The binder covers a patch of a DUF6922 domain-containing protein from Chloroflexota, where a loop bearing tryptophan, aspartate, isoleucine and asparagine lies beside a histidine and a helical tyrosine. The binder is a nanobody, with three variable loops (CDR1, CDR2 and CDR3) on a supporting framework.

Target sequence: MDTHLPESAYKYFWDINPAELDVAAHPRYVIERLLEYGDFPELRWLFARFSREEIVGALKRSRTLTLRSANFWSQIFDVSHRQVKCLSKRFQQTQNRIWQR

Starting nanobody: QVQLQQSGGGLVQAGGSLRLSCAASGRSFSDYVMGWFRQAPGKEREFVGGINSYPAITTYADSVRGRFTISRDDAKATVYLQMNSLKPEDTAVYYCATLPGGGSIYRPNGYFIWGQGTQVTVSS

In silico complex, binder last:
Amino acid sequence: MDTHLPESAYKYFWDINPAELDVAAHPRYVIERLLEYGDFPELRWLFARFSREEIVGALKRSRTLTLRSANFWSQIFDVSHRQVKCLSKRFQQTQNRIWQR
Amino acid sequence: QVQLQQSGGGLVQAGGSLRLSCAASGRSFSDYVMGWFRQAPGKEREFVGGINSYPAITTYADSVRGRFTISRDDAKATVYLQMNSLKPEDTAVYYCATLPGGGSIYRPNGYFIWGQGTQVTVSS
């Protein structure tokens, strides 16, 4: 199993040294970042590297995906909005207050 | 709207240890990528290390790797720099700072809010 990001993905990980990231140690972080920012080559790598269960699990628990991305991926994976934290009314209301201030 | 208050510096002999603290006031500390920089007299501010907000991954300059450790405590809104095996060349004013999204963790000009600085002096 790949333990390093593909080099084409490095640009999406500005907050770390992406060449040194251990993908196996931080699967949810990698999945969330590539669901949000990745283009087709990075998404192809993502879907080959992680199981559907791992990707859907990250989608459901994510606190960082935008509403647009969370909604899009929920439709793609046929996941109920009620199961996705970023799409809950309570979570959205909390995020709106934080960013509006 | 966020302010950074630093503490923990001082004078220490070579081989010793110090822990610097950087406490944030204001909102959403858990959302901030935090960097540590240092500036020796007559030199430009240089990257020491950083920690992203999630999942708290640390990055270090080669000169401090293995000797310095960064951690964060979101409950206390504080980031720490544990400095071990200190050398005279580590003498500098140390600064913590916040990085807004999209900027490089390594580059000081991408950082928005800076702490006041903490002097660390390592005697031989």

All structures and changes in binding described here are predictions, not measurements. Numbering runs sequentially along each chain rather than following an antibody scheme. Substitutions are always in the nanobody, and target residues are identified as such. Each mutant is built from, and compared with, the working design, the best one so far.

## Mutant 1

What do Arg27Met in CDR1 and Tyr106Asn in CDR3 do?

Result: The modelled interface deteriorates. Arg27 grazes target Ile98 and Tyr106 rests against target Asn17, but neither replacement keeps a lasting contact. Asparagine may be too short to stand in for the ring, though either substitution could be responsible.

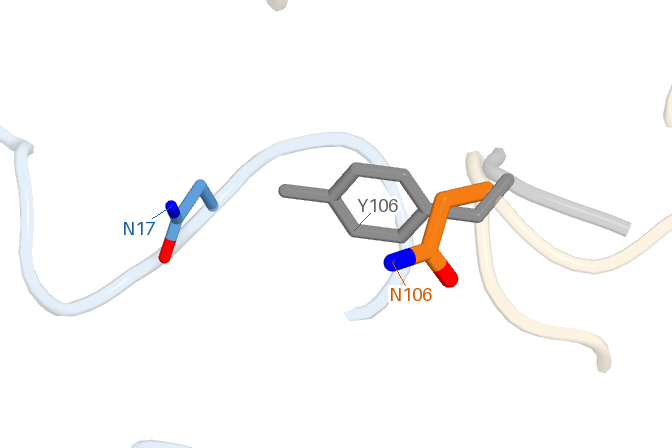
Tyr106Asn near target Asn17, with the old side chain gray, the new one orange and the target's residues blue. These views use one predicted model apiece and draw its polar contacts as dashes; a bond that most other predictions lack is treated as absent in the text.

## Mutant 2

How do Ser104Gln and Tyr106Phe, both in CDR3, fare?

Result: They are expected to reduce affinity sharply. Ser104 brushes target Trp14 and Tyr106 meets target Asn17, whereas the mutant cannot be placed reliably. Phenylalanine keeps the ring, so the missing hydroxyl or the longer glutamine may be the cause.

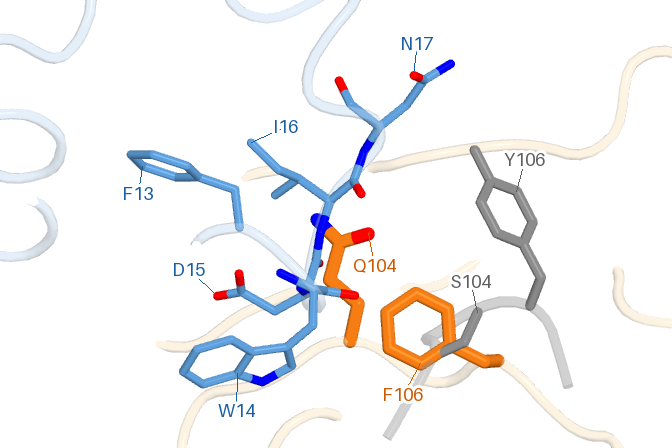
Tyr106Phe and Ser104Gln, laid onto the earlier pose, beside target Trp14 and Asn17.

## Mutant 3

What follows from Thr59Arg in CDR2 with Ser104Arg and Tyr106His in CDR3?

Result: The modelled interface deteriorates severely. The original residues line the target loop, with Thr59 lightly touching target Ile16 and Asn17. No dependable binding position emerges for the mutant, so the three effects cannot be separated.

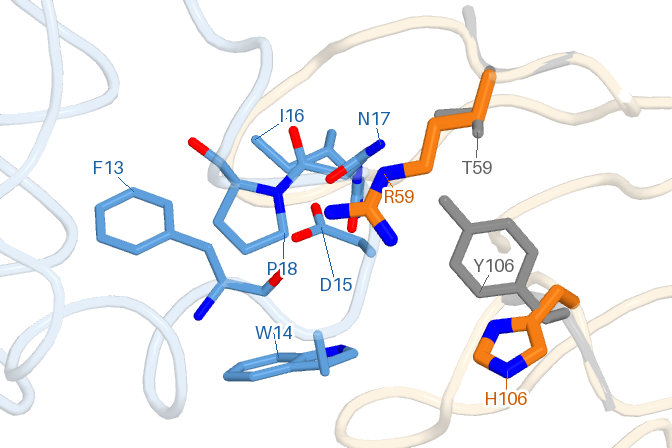
Thr59Arg and Tyr106His, laid onto the earlier pose, near target Ile16 and Asn17.

## Mutant 4

What happens with Asn52His in CDR2 and Tyr106Lys in CDR3?

Result: Expected affinity falls steeply. Asn52 hydrogen-bonds to target Asp15, its amide a natural donor to the carboxylate. Histidine may not reproduce that geometry, and lysine removes the ring beside target Asn17, but the mutant's placement is too uncertain to tell.

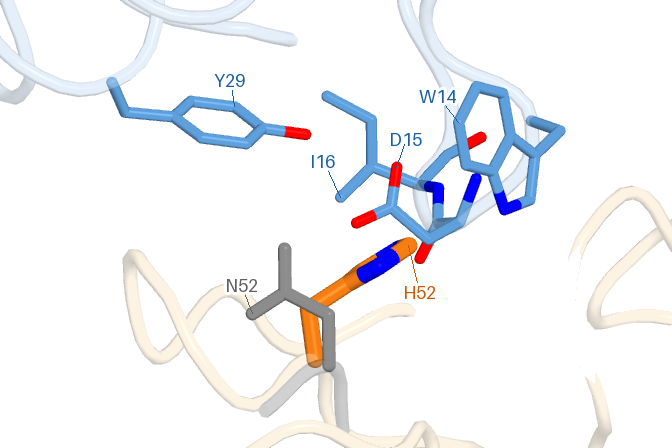
Asn52His, laid onto the earlier pose, near target Asp15 and Tyr29.

## Mutant 5

How does the design respond to Pro55Gly in CDR2 and Asn109Gly in CDR3?

Result: The modelled interface deteriorates greatly, and docking becomes unreliable. Pro55 sits against the rings of target His26 and Tyr29, while Asn109 has no lasting contact. Glycine at 55 plausibly costs both packing surface and loop stiffness.

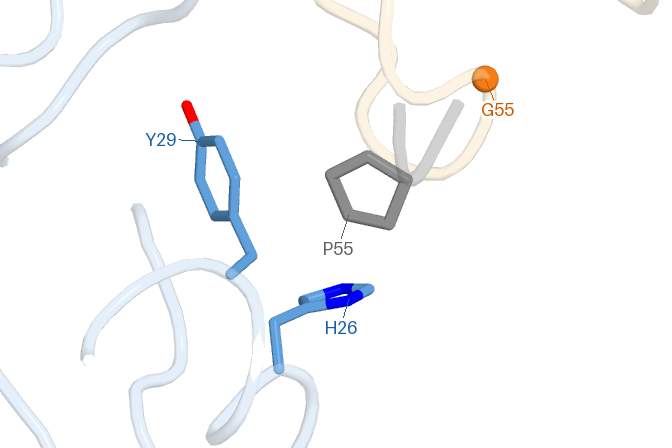
Pro55Gly, laid onto the earlier pose, beside target His26 and Tyr29.

## Mutant 6

What is the effect of Gly102Arg and Ser104Gly in CDR3?

Result: A large reduction in affinity is expected, with no trustworthy binding position. Both original residues skim target Trp14. Arginine may crowd a turn that suits glycine, while the new glycine may loosen the loop.

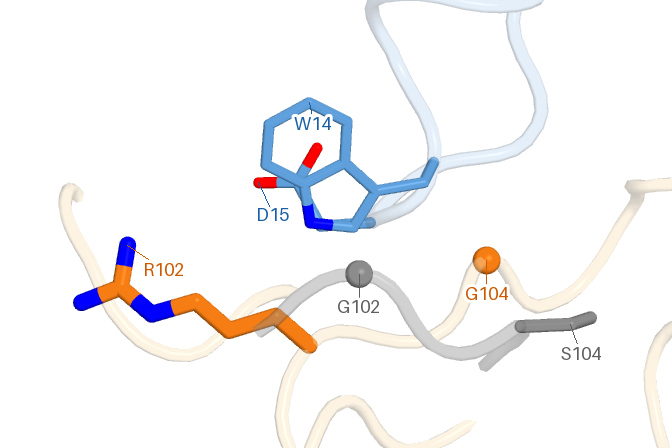
Gly102Arg and Ser104Gly near target Trp14 and Asp15.

## Mutant 7

What do Arg27Glu in CDR1, Pro55Ser in CDR2 and Gly102Phe in CDR3 do together?

Result: The modelled interface deteriorates badly, leaving the orientation unresolved. The mutant reverses a charge near target Ile98, removes the proline against target His26 and Tyr29, and adds bulk beside target Trp14. Any of these could contribute.

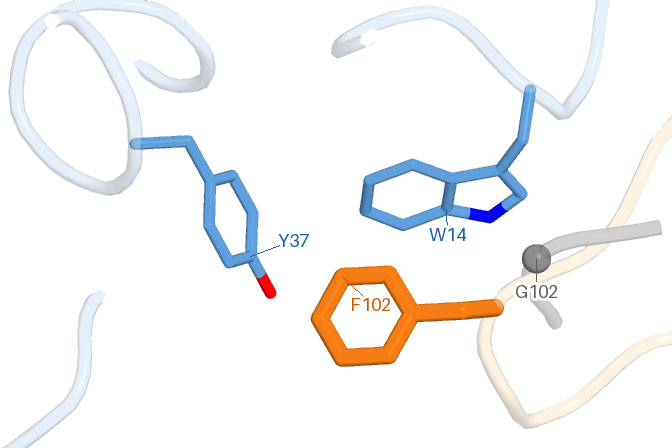
Gly102Phe near target Trp14 and Tyr37.

## Mutant 8

How do Tyr54Asn in CDR2 and Gly101Arg in CDR3 fare?

Result: The pair is expected to reduce affinity greatly, and the model finds no convincing fit. Tyr54 lies against target Tyr29, an aromatic contact that asparagine is unlikely to replace. Gly101 only brushes target Trp14, and the arginine's share is unknown.

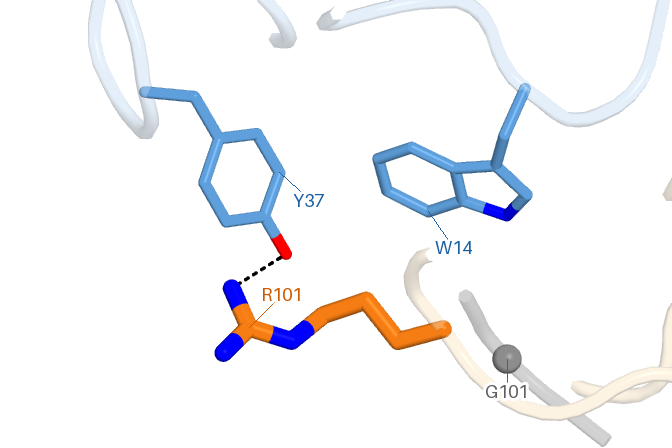
Gly101Arg near target Trp14 and Tyr37.

## Mutant 9

What comes of Val33Thr in CDR1 with Ser104Arg and Arg107Ala in CDR3?

Result: The modelled interface improves, and all three enter the working design. Thr33 settles against target Asp15, which valine only grazed, and nanobody Ile105 gains contact with target Ile16. Position 104 still just brushes target Trp14, and 107 stays out of contact.

Threonine resembles valine in size, and its hydroxyl may better suit a carboxylate neighbor, though its effect is not isolated. Ser104Arg also appears in mutant 3, so its value may depend on its companions.

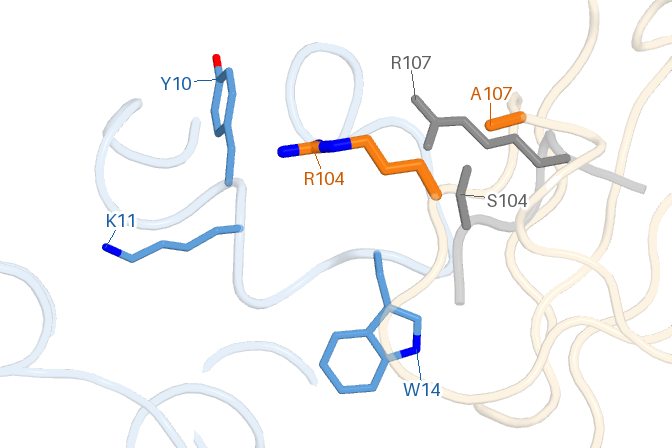
Ser104Arg and Arg107Ala near target Tyr10, Lys11 and Trp14.

## Mutant 10

What happens with Asn52Ile and Pro55Arg in CDR2 plus Gly103Thr in CDR3?

Result: Expected affinity drops heavily, and no reliable complex forms in the model. In the working design, Asn52 hydrogen-bonds to target Asp15 and Tyr29, which isoleucine's side chain cannot do. The proline against target His26 and Tyr29 also goes, as does a glycine skimming target Trp14.

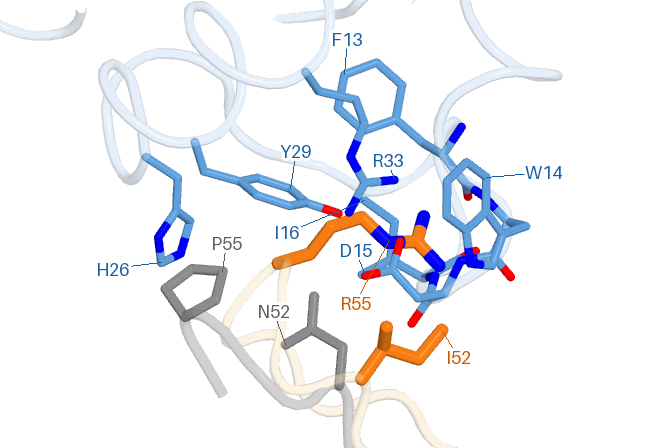
Pro55Arg and Asn52Ile, laid onto the earlier pose, near target Asp15, His26 and Tyr29.

## Mutant 11

What follows from Tyr54Met in CDR2 with Gly102Tyr and Tyr106Phe in CDR3?

Result: The modelled interface deteriorates sharply, and placement is again uncertain. Tyr54 meets target Tyr29 and now hydrogen-bonds to target Glu32, but methionine has neither ring nor hydroxyl. Gly102Tyr may crowd target Trp14. Tyr106 has no lasting contact in this working design, so its role is unclear.

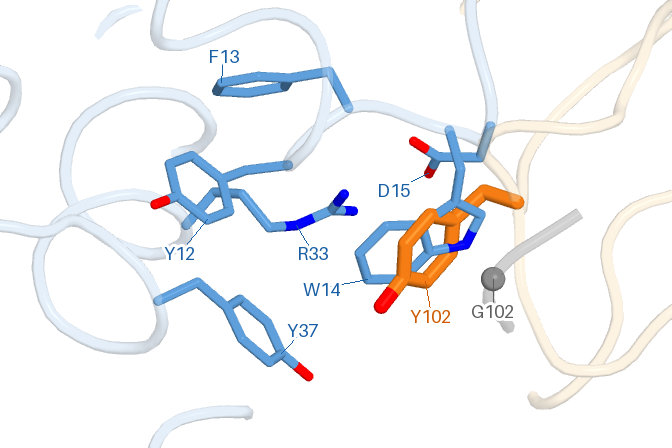
Gly102Tyr, laid onto the earlier pose, near target Trp14, Arg33 and Tyr37.

## Mutant 12

How does the design respond to Ser28Thr in CDR1 and Tyr54Gly in CDR2?

Result: This mutant is expected to reduce affinity. Glycine gives up the contacts with target Tyr29 and Glu32, and neighboring Pro55 loses target His26. Position 28 stays out of contact, making the missing tyrosine the likelier cause.

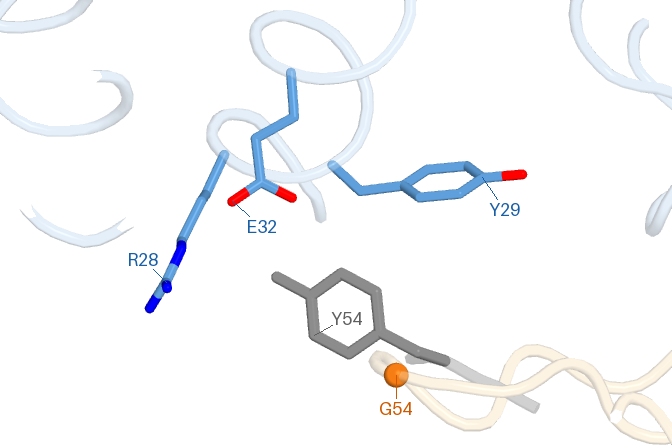
Tyr54Gly beside target Arg28, Tyr29 and Glu32.

## Mutant 13

What is the effect of Pro108Val and Phe112His in CDR3?

Result: The modelled interface improves, and both are carried forward. Neither position holds a contact with the target before or after, so contacts do not explain the gain. A change in the loop's shape is one possibility.

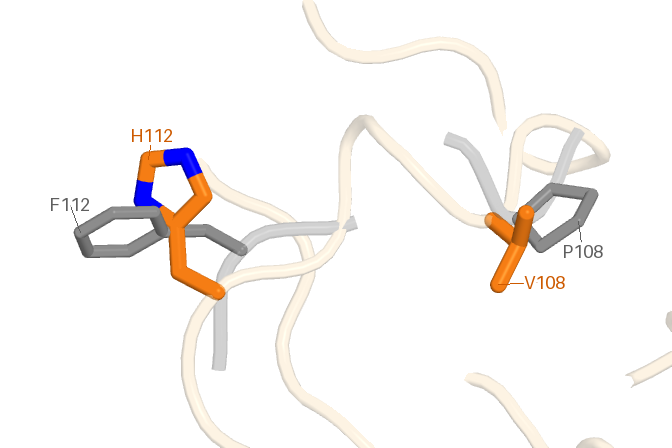
Pro108Val and Phe112His, with no target residue close enough to be drawn.

## Mutant 14

What do Ala56Gly in CDR2 and Gly101Arg in CDR3 do?

Result: They are expected to enhance affinity, and both join the working design. Position 56 stays out of contact, while the new arginine just reaches target Trp99. Nanobody Tyr54 gains packing against target Glu32, and nanobody Arg27 meets the target's own Arg101 despite their like charges.

The gain may come from this broader contact. Gly101Arg also appears in mutant 8, but here Tyr54 is intact and the background differs.

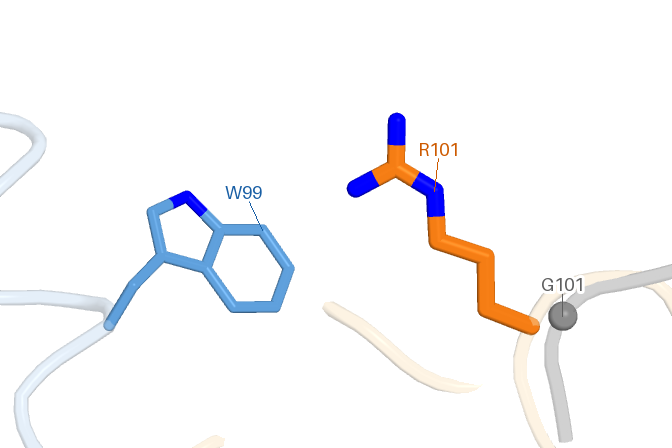
Gly101Arg beside target Trp99.

## Mutant 15

How do Asn52Tyr in CDR2 and Ile105Gln in CDR3 fare?

Result: The modelled interface deteriorates severely, with no credible docking. Asn52 bonds to target Asp15, where tyrosine may be too bulky. Ile105 nestles against target Asp15 and Ile16 and makes a backbone-to-backbone hydrogen bond with target Trp14. Glutamine could keep that bond in principle, but offers less nonpolar surface.

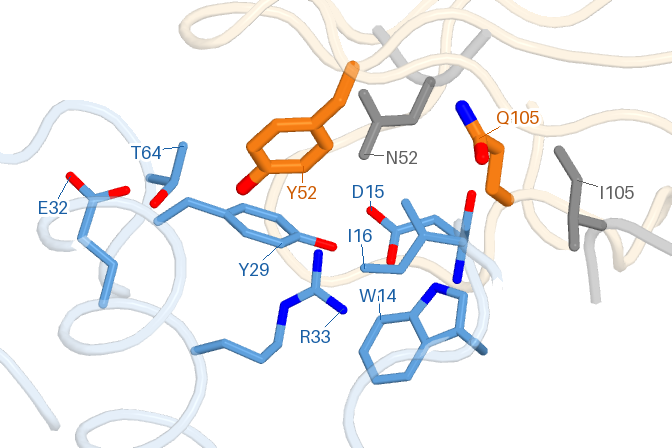
Asn52Tyr and Ile105Gln near target Trp14, Asp15, Ile16 and Tyr29.

## Mutant 16

What comes of Thr33Ile in CDR1 and Tyr106Ile in CDR3?

Result: A reduction in affinity is expected. Ile33 presses on target Asp15, which Thr33 now only grazes, but Ile106 loses the tyrosine's current hydrogen bond and packing with target Asn17. Framework Asp62 also leaves the like-charged target Glu20. The lost Asn17 contacts, or a nonpolar group beside a carboxylate, may outweigh these possible gains.

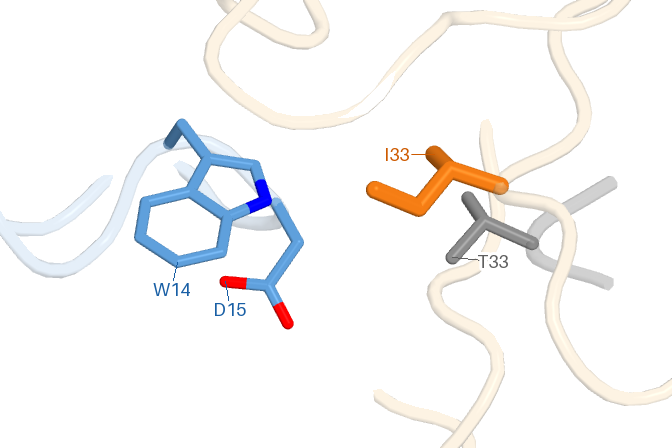
Thr33Ile beside target Trp14 and Asp15.

## Mutant 17

What happens with Ser28Thr in CDR1 and Asn109Gly in CDR3?

Result: The modelled interface holds about level, and the working design stays as it is. Neither position engages the target, though nanobody Arg27 loses its contact with target Arg101. This tolerance points toward Pro55Gly in mutant 5 and Tyr54Gly in mutant 12 as the costly substitutions, although the backgrounds differ.

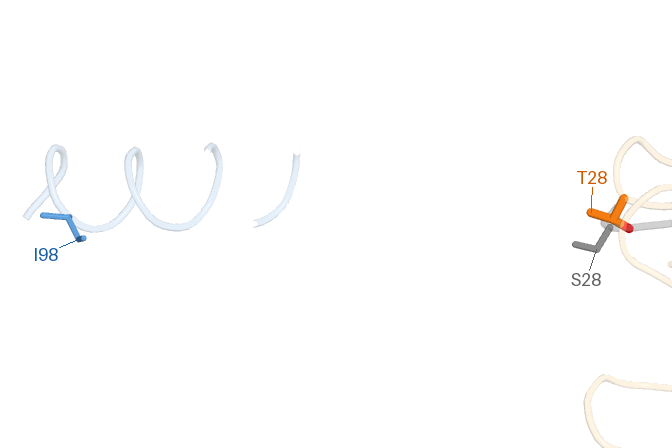
Ser28Thr near target Ile98.

## The resulting design

The best design overall is mutant 14, carrying Val33Thr, Ala56Gly, Gly101Arg, Ser104Arg, Arg107Ala, Pro108Val and Phe112His. Its modelled interface is confidently placed and greatly improved over the start.

Final nanobody: QVQLQQSGGGLVQAGGSLRLSCAASGRSFSDYTMGWFRQAPGKEREFVGGINSYPGITTYADSVRGRFTISRDDAKATVYLQMNSLKPEDTAVYYCATLPRGGRIYAVNGYHIWGQGTQVTVSS

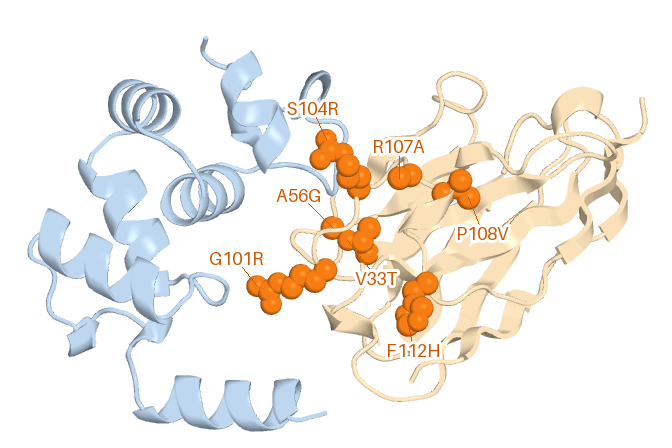
The whole final complex, with the target pale blue, the nanobody pale orange and the side chains that differ from the start as orange spheres.

## What this target wants

Along the target loop, the predictions favor a compact hydrogen-bond donor, Asn52, at target Asp15, and nonpolar Ile105 against target Ile16, its backbone paired with target Trp14. Tyr106 and Thr59 supply hydrogen bonds and packing at target Asn17, and Arg104 rests against target Trp14.

Around target His26 and Tyr29, they favor the rigid and nonpolar surfaces of Pro55 and Ile57. Tyr54 adds a ring against target Tyr29 and Thr64 and a hydrogen bond to target Glu32. At the edges, framework Arg65 forms a salt bridge with target Glu20, and nanobody Asp31 lies against target Trp99.

The predictions argue against replacing Asn52, Tyr54, Pro55 or Tyr106, or adding bulk at Gly102, although no substitution is tested alone. They favor keeping that core and varying the residues around it.